Client: One arginine on my target meets two aspartates and a leucine of my binder. The target is an HPt domain-containing protein from Thioclava: MNVSANTVGGSRADFTEDEIAKLRAALHTLGNVASVCASSARLLPRFCEDQAALGICDGLSENADIVRATMEDLKAVLRLDSLQ

The starting design is a 93-residue minibinder: SELFEEIKKRFAKAIESGKSGDDALDKAFDLLDKALDELLDKADSDEDLDNAVEYALRAQRGNQALSDAIDKDPKISMEKAAKAFIKGFDAPN

Predicted structure:
Amino acid sequence: MNVSANTVGGSRADFTEDEIAKLRAALHTLGNVASVCASSARLLPRFCEDQAALGICDGLSENADIVRATMEDLKAVLRLDSLQ
Amino acid sequence: SELFEEIKKRFAKAIESGKSGDDALDKAFDLLDKALDELLDKADSDEDLDNAVEYALRAQRGNQALSDAIDKDPKISMEKAAKAFIKGFDAPN
Repeated sequence: MNVSANTVGGSRADFTEDEIAKLRAALHTLGNVASVCASSARLLPRFCEDQAALGICDGLSENADIVRATMEDLKAVLRLDSLQ
Repeated sequence: SELFEEIKKRFAKAIESGKSGDDALDKAFDLLDKALDELLDKADSDEDLDNAVEYALRAQRGNQALSDAIDKDPKISMEKAAKAFIKGFDAPN
């Protein structure tokens, strides 16, 4: 069976509608996790001066940023919503 | 309180302006951060800090409820999505 140029040069990601829905839900979950980490990192330093605890807050902030950046990369690769 | 009523109006407006459920959720995440920063910048009492904490917890629950509503009904109207947020924001706990 022959493969046409349209078939070979077509889509780079062929996901079913169900798979796209699951990927969107996963991105929404990651967004909520990142948002909680970011807000916690803003709030907790107002109640704590312990340097080890403040270091943990810095880690929460850094990981929230990493998750957000990774989510944007995934949205762009998967072409979910806007590329920006 | 008057503070939380004004904040709910800001979230509802942001969510209703969304071009899609995904866009509405992005706007809601952004507003959580911005309004929290505003509250913390103005805070100069223990009561102000308590309000900022309560706001953050309520907004997190609201954003979770919004996220759940969008995932269950991808064709949800943005007006109905905003109502889902408000229900989560006002939920007890």

Consultant: That is the target's Arg42, on a helical face covered by the binder's second and third helices. All structures and binding outcomes here are computed, not measured.

Client: Does mutating Asp22 to Ala and Leu40 to Ile compromise binding relative to the start?

Consultant: Yes, severely: the prediction finds no reliable pose. In the second helix, Asp22 forms a salt bridge with the target's Arg24 and a hydrogen bond with its His28. Alanine can make neither, a plausible cost, though Leu40 changes too.

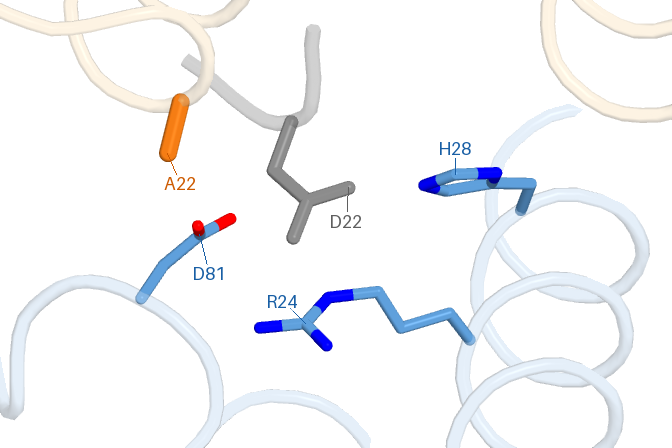
Asp22 to Ala, overlaid on the earlier pose near target Arg24 and His28, with the old side chain gray, the new orange and target residues blue. In every panel, a dashed line is a polar contact in that particular model; the discussion ignores those that don't recur across predictions.

Client: How do Glu54 to Lys and Gln60 to Asp affect the bound state?

Consultant: It is strongly destabilised in the model, with no dependable placement. Both lie in the third helix. Glu54 has no steady target contact, while Gln60 rests against the target's Val36, a nonpolar neighbour that may suit a charge poorly.

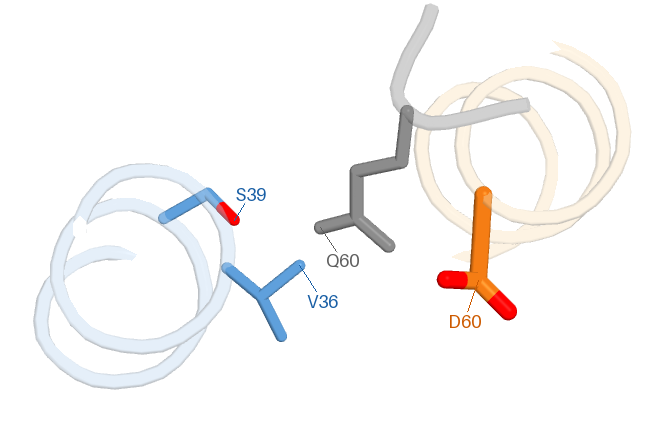
Gln60 to Asp, overlaid on the earlier pose near target Val36 and Ser39.

Client: Characterise the effect of Phe29 to Glu with Leu40 to Lys.

Consultant: Very unfavourable: no convincing complex is predicted. Phe29 covers the target's Gly31, Asn32 and Ser35, and Leu40 lies against its Arg42, Leu43 and Arg46. Charges probably serve both spots badly, and lysine would face two arginines.

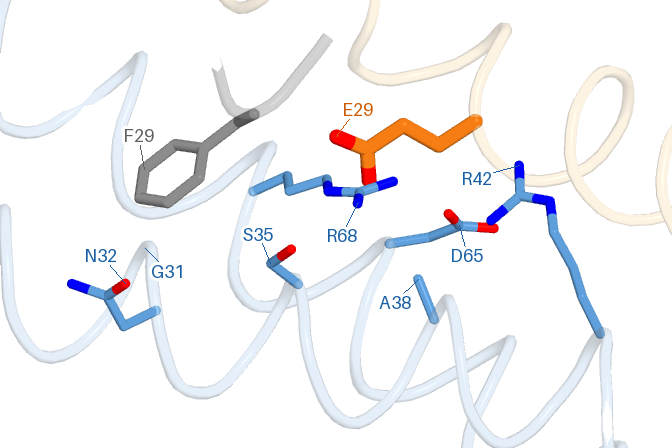
Phe29 to Glu, overlaid on the earlier pose near target Gly31, Asn32 and Ser35.

Client: Does the variant with Asp22 to Phe and Asp26 to Arg outperform the start?

Consultant: No, it is predicted to underperform badly, with no settled pose. Phenylalanine cannot replace the salt bridge to the target's Arg24. Asp26 only grazes the target's Lys75, but arginine there could bring repulsion.

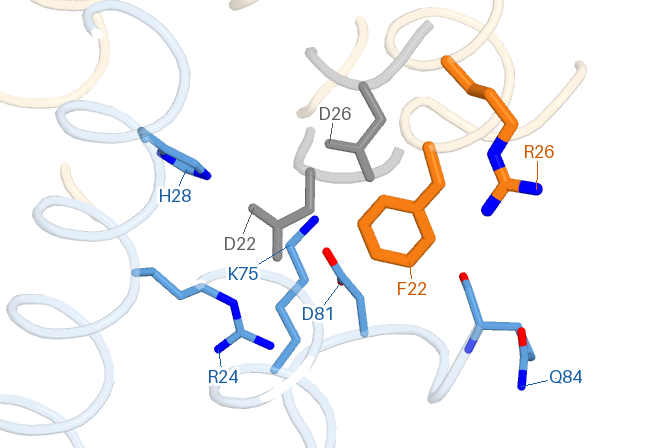
Asp22 to Phe and Asp26 to Arg, overlaid on the earlier pose near target Arg24, His28 and Lys75.

Client: Do Leu40 to Ile and Gln60 to Asn compromise binding?

Consultant: No, predicted binding roughly matches the start, which remains the working design. Ile40 keeps the backbone hydrogen bond to the target's Arg46 and still meets its Arg42 and Leu43. Asn60 stays against target Val36 and adds hydrogen bonds to Ser35 and Ser39, without net benefit. Isoleucine's tolerance here points to Asp22 as the earlier pair's problem.

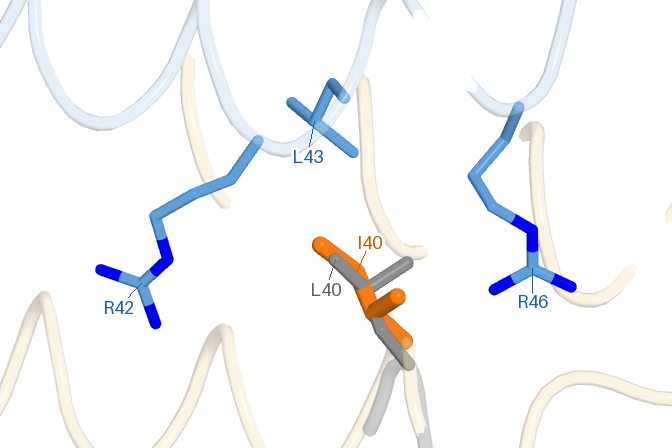
Leu40 to Ile beside target Arg42, Leu43 and Arg46.

Client: What do Leu40 to Tyr and Val53 to Arg do to the bound state?

Consultant: They greatly destabilise the modelled complex. Tyr40 loses contact with the target's Arg42 and the backbone hydrogen bond to its Arg46, and binder Leu36 leaves target Leu43. Arg53, like valine, touches the target's Leu43 and Phe47, but puts a charge on that greasy patch.

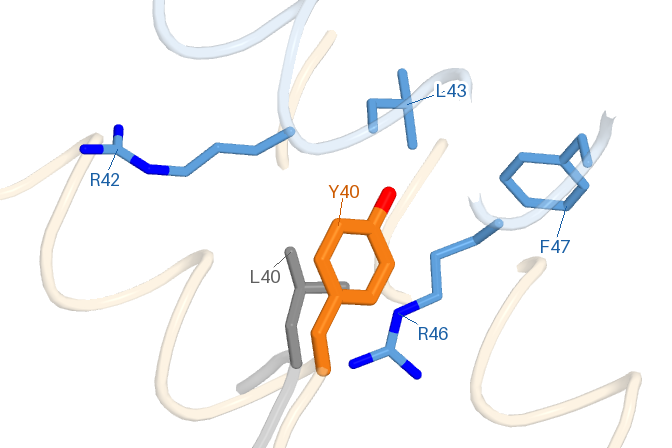
Leu40 to Tyr beside target Arg42, Leu43, Arg46 and Phe47.

Client: Characterise Leu40 to Trp with Ala43 to Ser.

Consultant: Predicted binding suffers heavily, and the pose becomes uncertain. The binder's Ala43, in a loop, only brushes the target's Arg46. The likelier cause is tryptophan's bulk where leucine fits among the target's Arg42, Leu43 and Arg46.

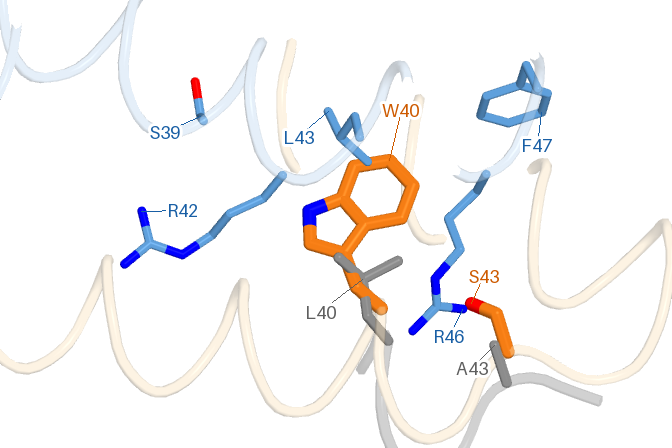
Leu40 to Trp and Ala43 to Ser, overlaid on the earlier pose near target Arg42, Leu43 and Arg46.

Client: Does Leu40 to Tyr with Asp41 to Glu outperform the working design?

Consultant: No, it falls far short in the prediction. Tyr40 retains leucine's neighbours but again lacks the backbone hydrogen bond to target Arg46, and binder Leu49 loses target Phe47. Glu41 gives up aspartate's faint touch on Arg46. A ring at position 40 may unseat this end of the interface.

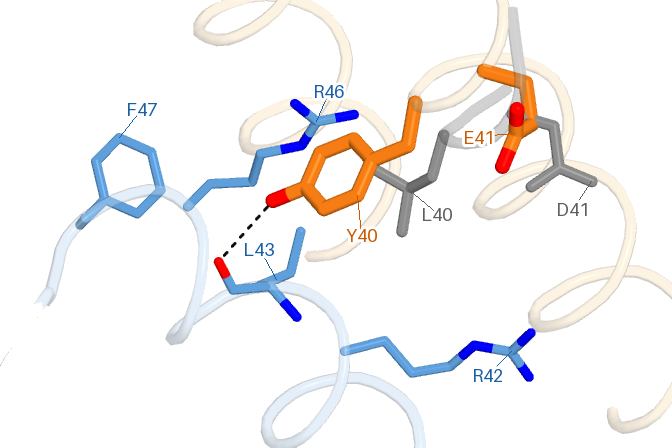
Leu40 to Tyr and Asp41 to Glu near target Arg42, Leu43, Arg46 and Phe47.

Client: Do Leu36 to Thr and Asn63 to Tyr compromise binding?

Consultant: Yes, greatly, leaving no trustworthy predicted pose. Leu36, in the second helix, sits against the target's Ser39 and Leu43, and shorter, polar threonine may fill that space poorly. Asn63 only skims the target's Asn32, though tyrosine could crowd it.

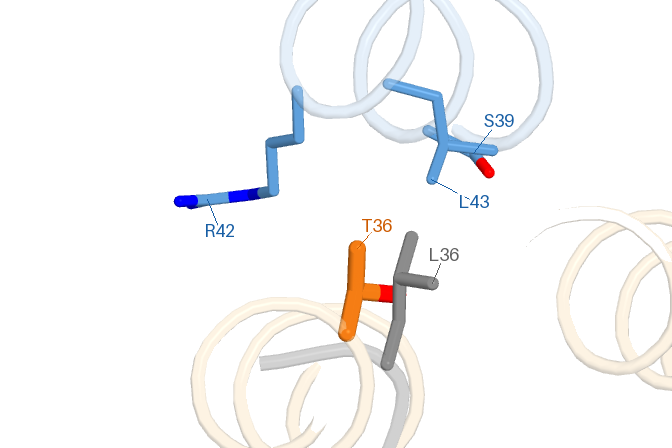
Leu36 to Thr beside target Ser39, Arg42 and Leu43.

Client: How would you characterise the impact of Ala28 to Ser and Ile70 to Val?

Consultant: The bound state is predicted to be stabilised, so this becomes the working design. Position 28, in the second helix, has no steady target contact before or after. Position 70, in the third, still just grazes the target's His28. These contacts don't explain the gain.

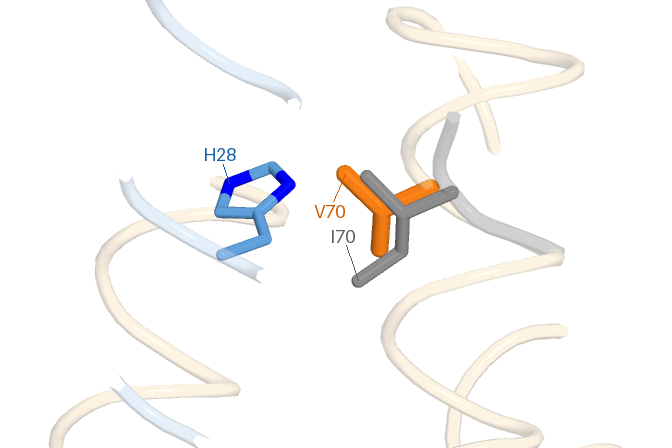
Ile70 to Val near target His28.

Client: What is the effect of Leu36 to Tyr with Asn63 to Leu?

Consultant: Strongly unfavourable, with no credible pose computed. Leu36 now nestles among the target's Ser39, Arg42 and Leu43, where tyrosine may be too large. Asn63, at the margin by target Asn32, changes too, so the cause is not isolated.

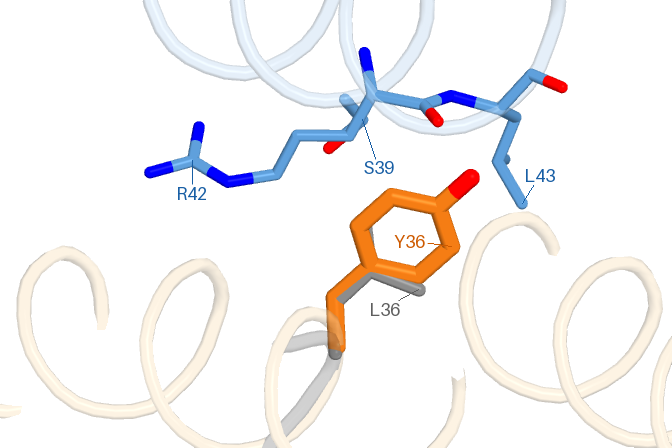
Leu36 to Tyr, overlaid on the earlier pose near target Ser39, Arg42 and Leu43.

Client: Does Phe11 to Tyr with Phe29 to Trp outperform the working design?

Consultant: Yes, it is predicted to outperform, and both mutations carry forward. Trp29 keeps the target's Gly31 and Asn32, trades Ser35 for His28 and Met71, and hydrogen-bonds to Asn32. Binder Gln60 and Ser67 also gain hydrogen bonds, to target Ser39 and Asn32. Glycine's missing side chain plausibly leaves room for the broader ring. Position 11, in the first helix, makes no steady target contact either way, but could contribute indirectly.

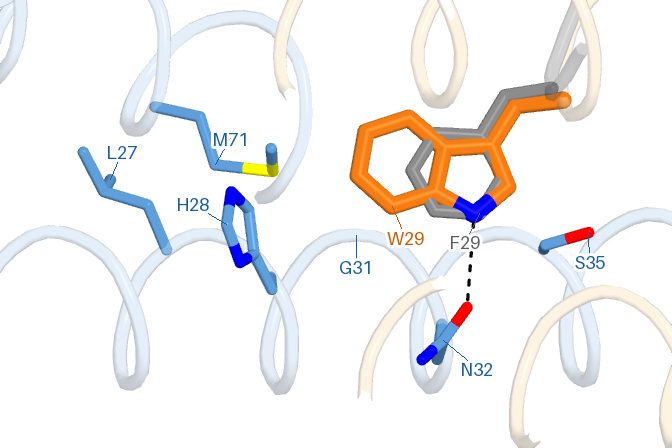
Phe29 to Trp among target His28, Gly31, Asn32 and Met71.

Client: Do Asp26 to Glu and Leu36 to Phe compromise binding?

Consultant: Yes, by a wide predicted margin. Asp26 now forms a salt bridge with the target's Lys75; glutamate keeps it but approaches the like-charged target Glu72. Phe36 retains leucine's neighbours, yet binder Asp33 and Asp37 stop lying snugly against target Arg42, as does Trp29 against target Asn32. The ring may wedge the helices apart.

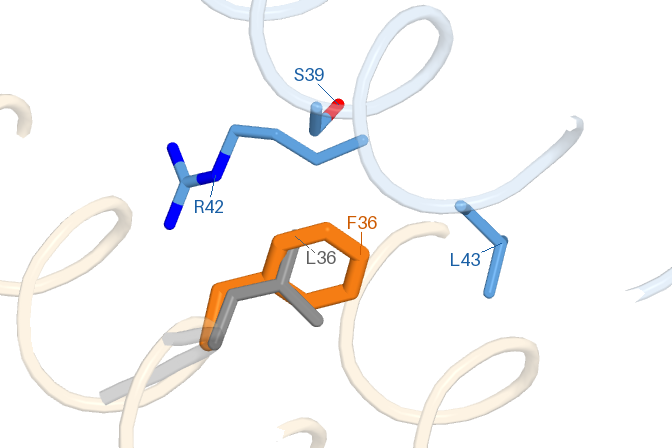
Leu36 to Phe beside target Ser39, Arg42 and Leu43.

Client: How does the bound state respond to Leu40 to Gln and Ala52 to Lys?

Consultant: It is badly destabilised, with no firm pose predicted. Glutamine puts a polar group where leucine covers the target's Leu43. Ala52, in the third helix, lightly touches that same residue, so lysine may further spoil the nonpolar patch.

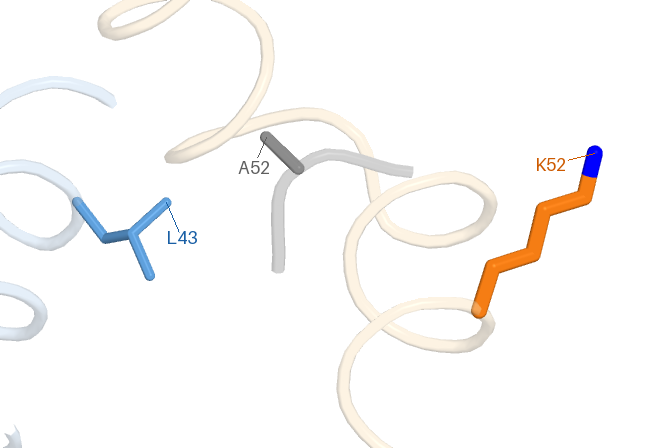
Ala52 to Lys, overlaid on the earlier pose near target Leu43.

Client: Characterise Asp33 to Tyr with Leu40 to Asp.

Consultant: Predicted binding suffers greatly. Tyr33 touches the target's Ser35 and Arg68 and hydrogen-bonds to the Ser35 backbone, but forfeits aspartate's salt bridges to target Arg42 and Arg68. Asp40 gains salt bridges to target Arg42 and Arg46 while losing leucine's nonpolar contacts and backbone hydrogen bond. The new interactions apparently cannot repay the losses.

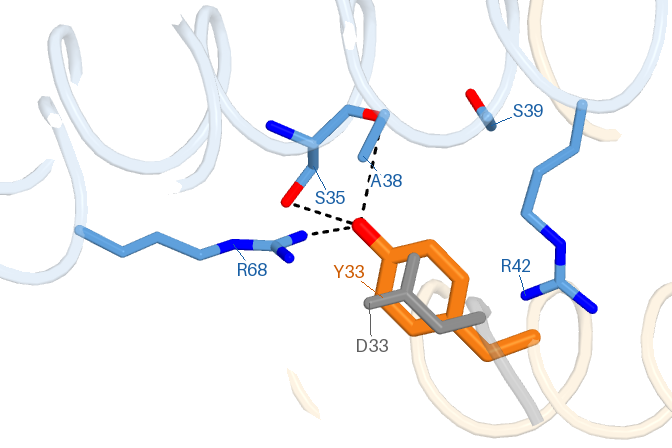
Asp33 to Tyr near target Ser35, Arg42 and Arg68.

Client: Does Gln60 to Asp with Asp71 to Glu outperform the working design?

Consultant: No, it underperforms in the model. Glu71 preserves aspartate's contact with the target's Ala25 and hydrogen bond to its His28. Asp60 still meets target Val36 but drops the hydrogen bond to Ser39, which makes it the likelier cause.

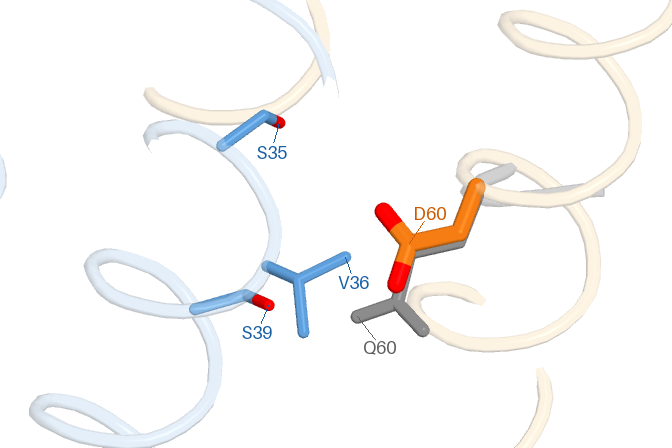
Gln60 to Asp near target Ser35, Val36 and Ser39.

Client: Do Asp37 to Ser and Ala52 to Phe compromise binding?

Consultant: Yes, drastically: the model cannot place the binder reliably. Serine cannot maintain Asp37's salt bridge with the target's Arg42, and phenylalanine may be too bulky where alanine just reaches target Leu43.

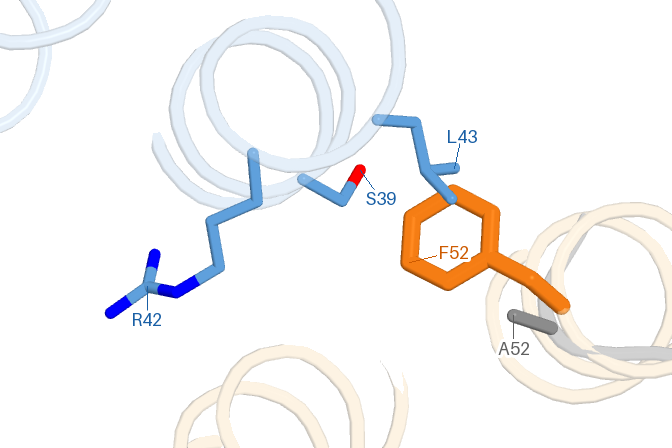
Ala52 to Phe, overlaid on the earlier pose near target Ser39, Arg42 and Leu43.

Client: What is the impact of Ala52 to Met and Gln60 to Ser on the bound state?

Consultant: It is predicted to be destabilised. Met52 makes fuller contact with the target's Leu43, but binder Leu40 loses its own, suggesting competition. Ser60 hardly reaches target Val36 and lacks the hydrogen bond to Ser39. Binder Ser20 also loses its hydrogen bond to target Gln84.

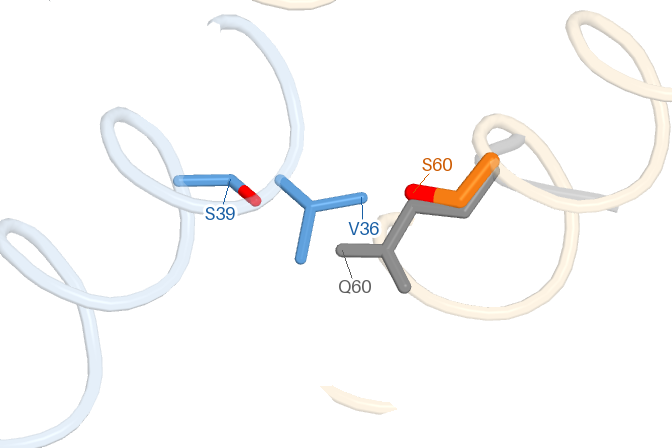
Gln60 to Ser near target Val36 and Ser39.

Client: Which design comes out best?

Consultant: The one carrying Phe11 to Tyr, Ala28 to Ser, Phe29 to Trp and Ile70 to Val, predicted to bind far better than the start, with a confidently modelled interface: SELFEEIKKRYAKAIESGKSGDDALDKSWDLLDKALDELLDKADSDEDLDNAVEYALRAQRGNQALSDAVDKDPKISMEKAAKAFIKGFDAPN

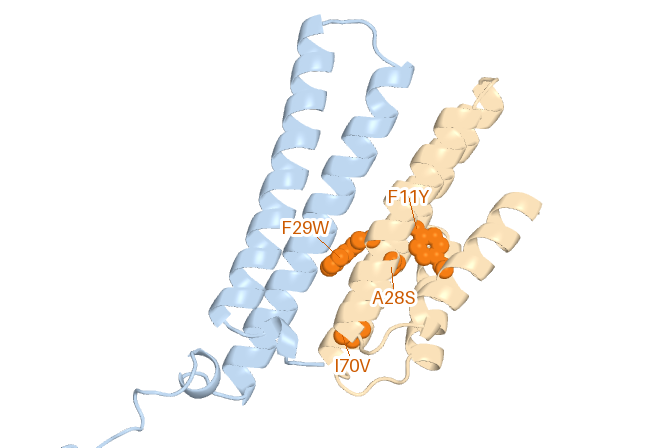
The final complex, with the target pale blue, the binder pale orange and side chains that differ from the start as orange spheres.

Client: What does this target want from a binder?

Consultant: The predictions favor aspartates facing its positive charges: binder Asp22 at Arg24, Asp26 at Lys75, Asp33 at Arg42 and Arg68, and Asp37 at Arg42. They favor a broad aromatic, Trp29, over the target's Gly31, and moderate aliphatic side chains on its Leu43 and Phe47 patch: Leu36, Leu49, Val53, and leucine or isoleucine at 40. An amide at 60 suits the target's Val36 and Ser39, while binder Ser67 and Asp71 hydrogen-bond to target Asn32 and His28.

They disfavor removing those acids, rings or polar groups at 36 and 40, enlarging Ala52, and aspartate or serine at 60. Since mutations come in pairs, each single-position preference remains an inference.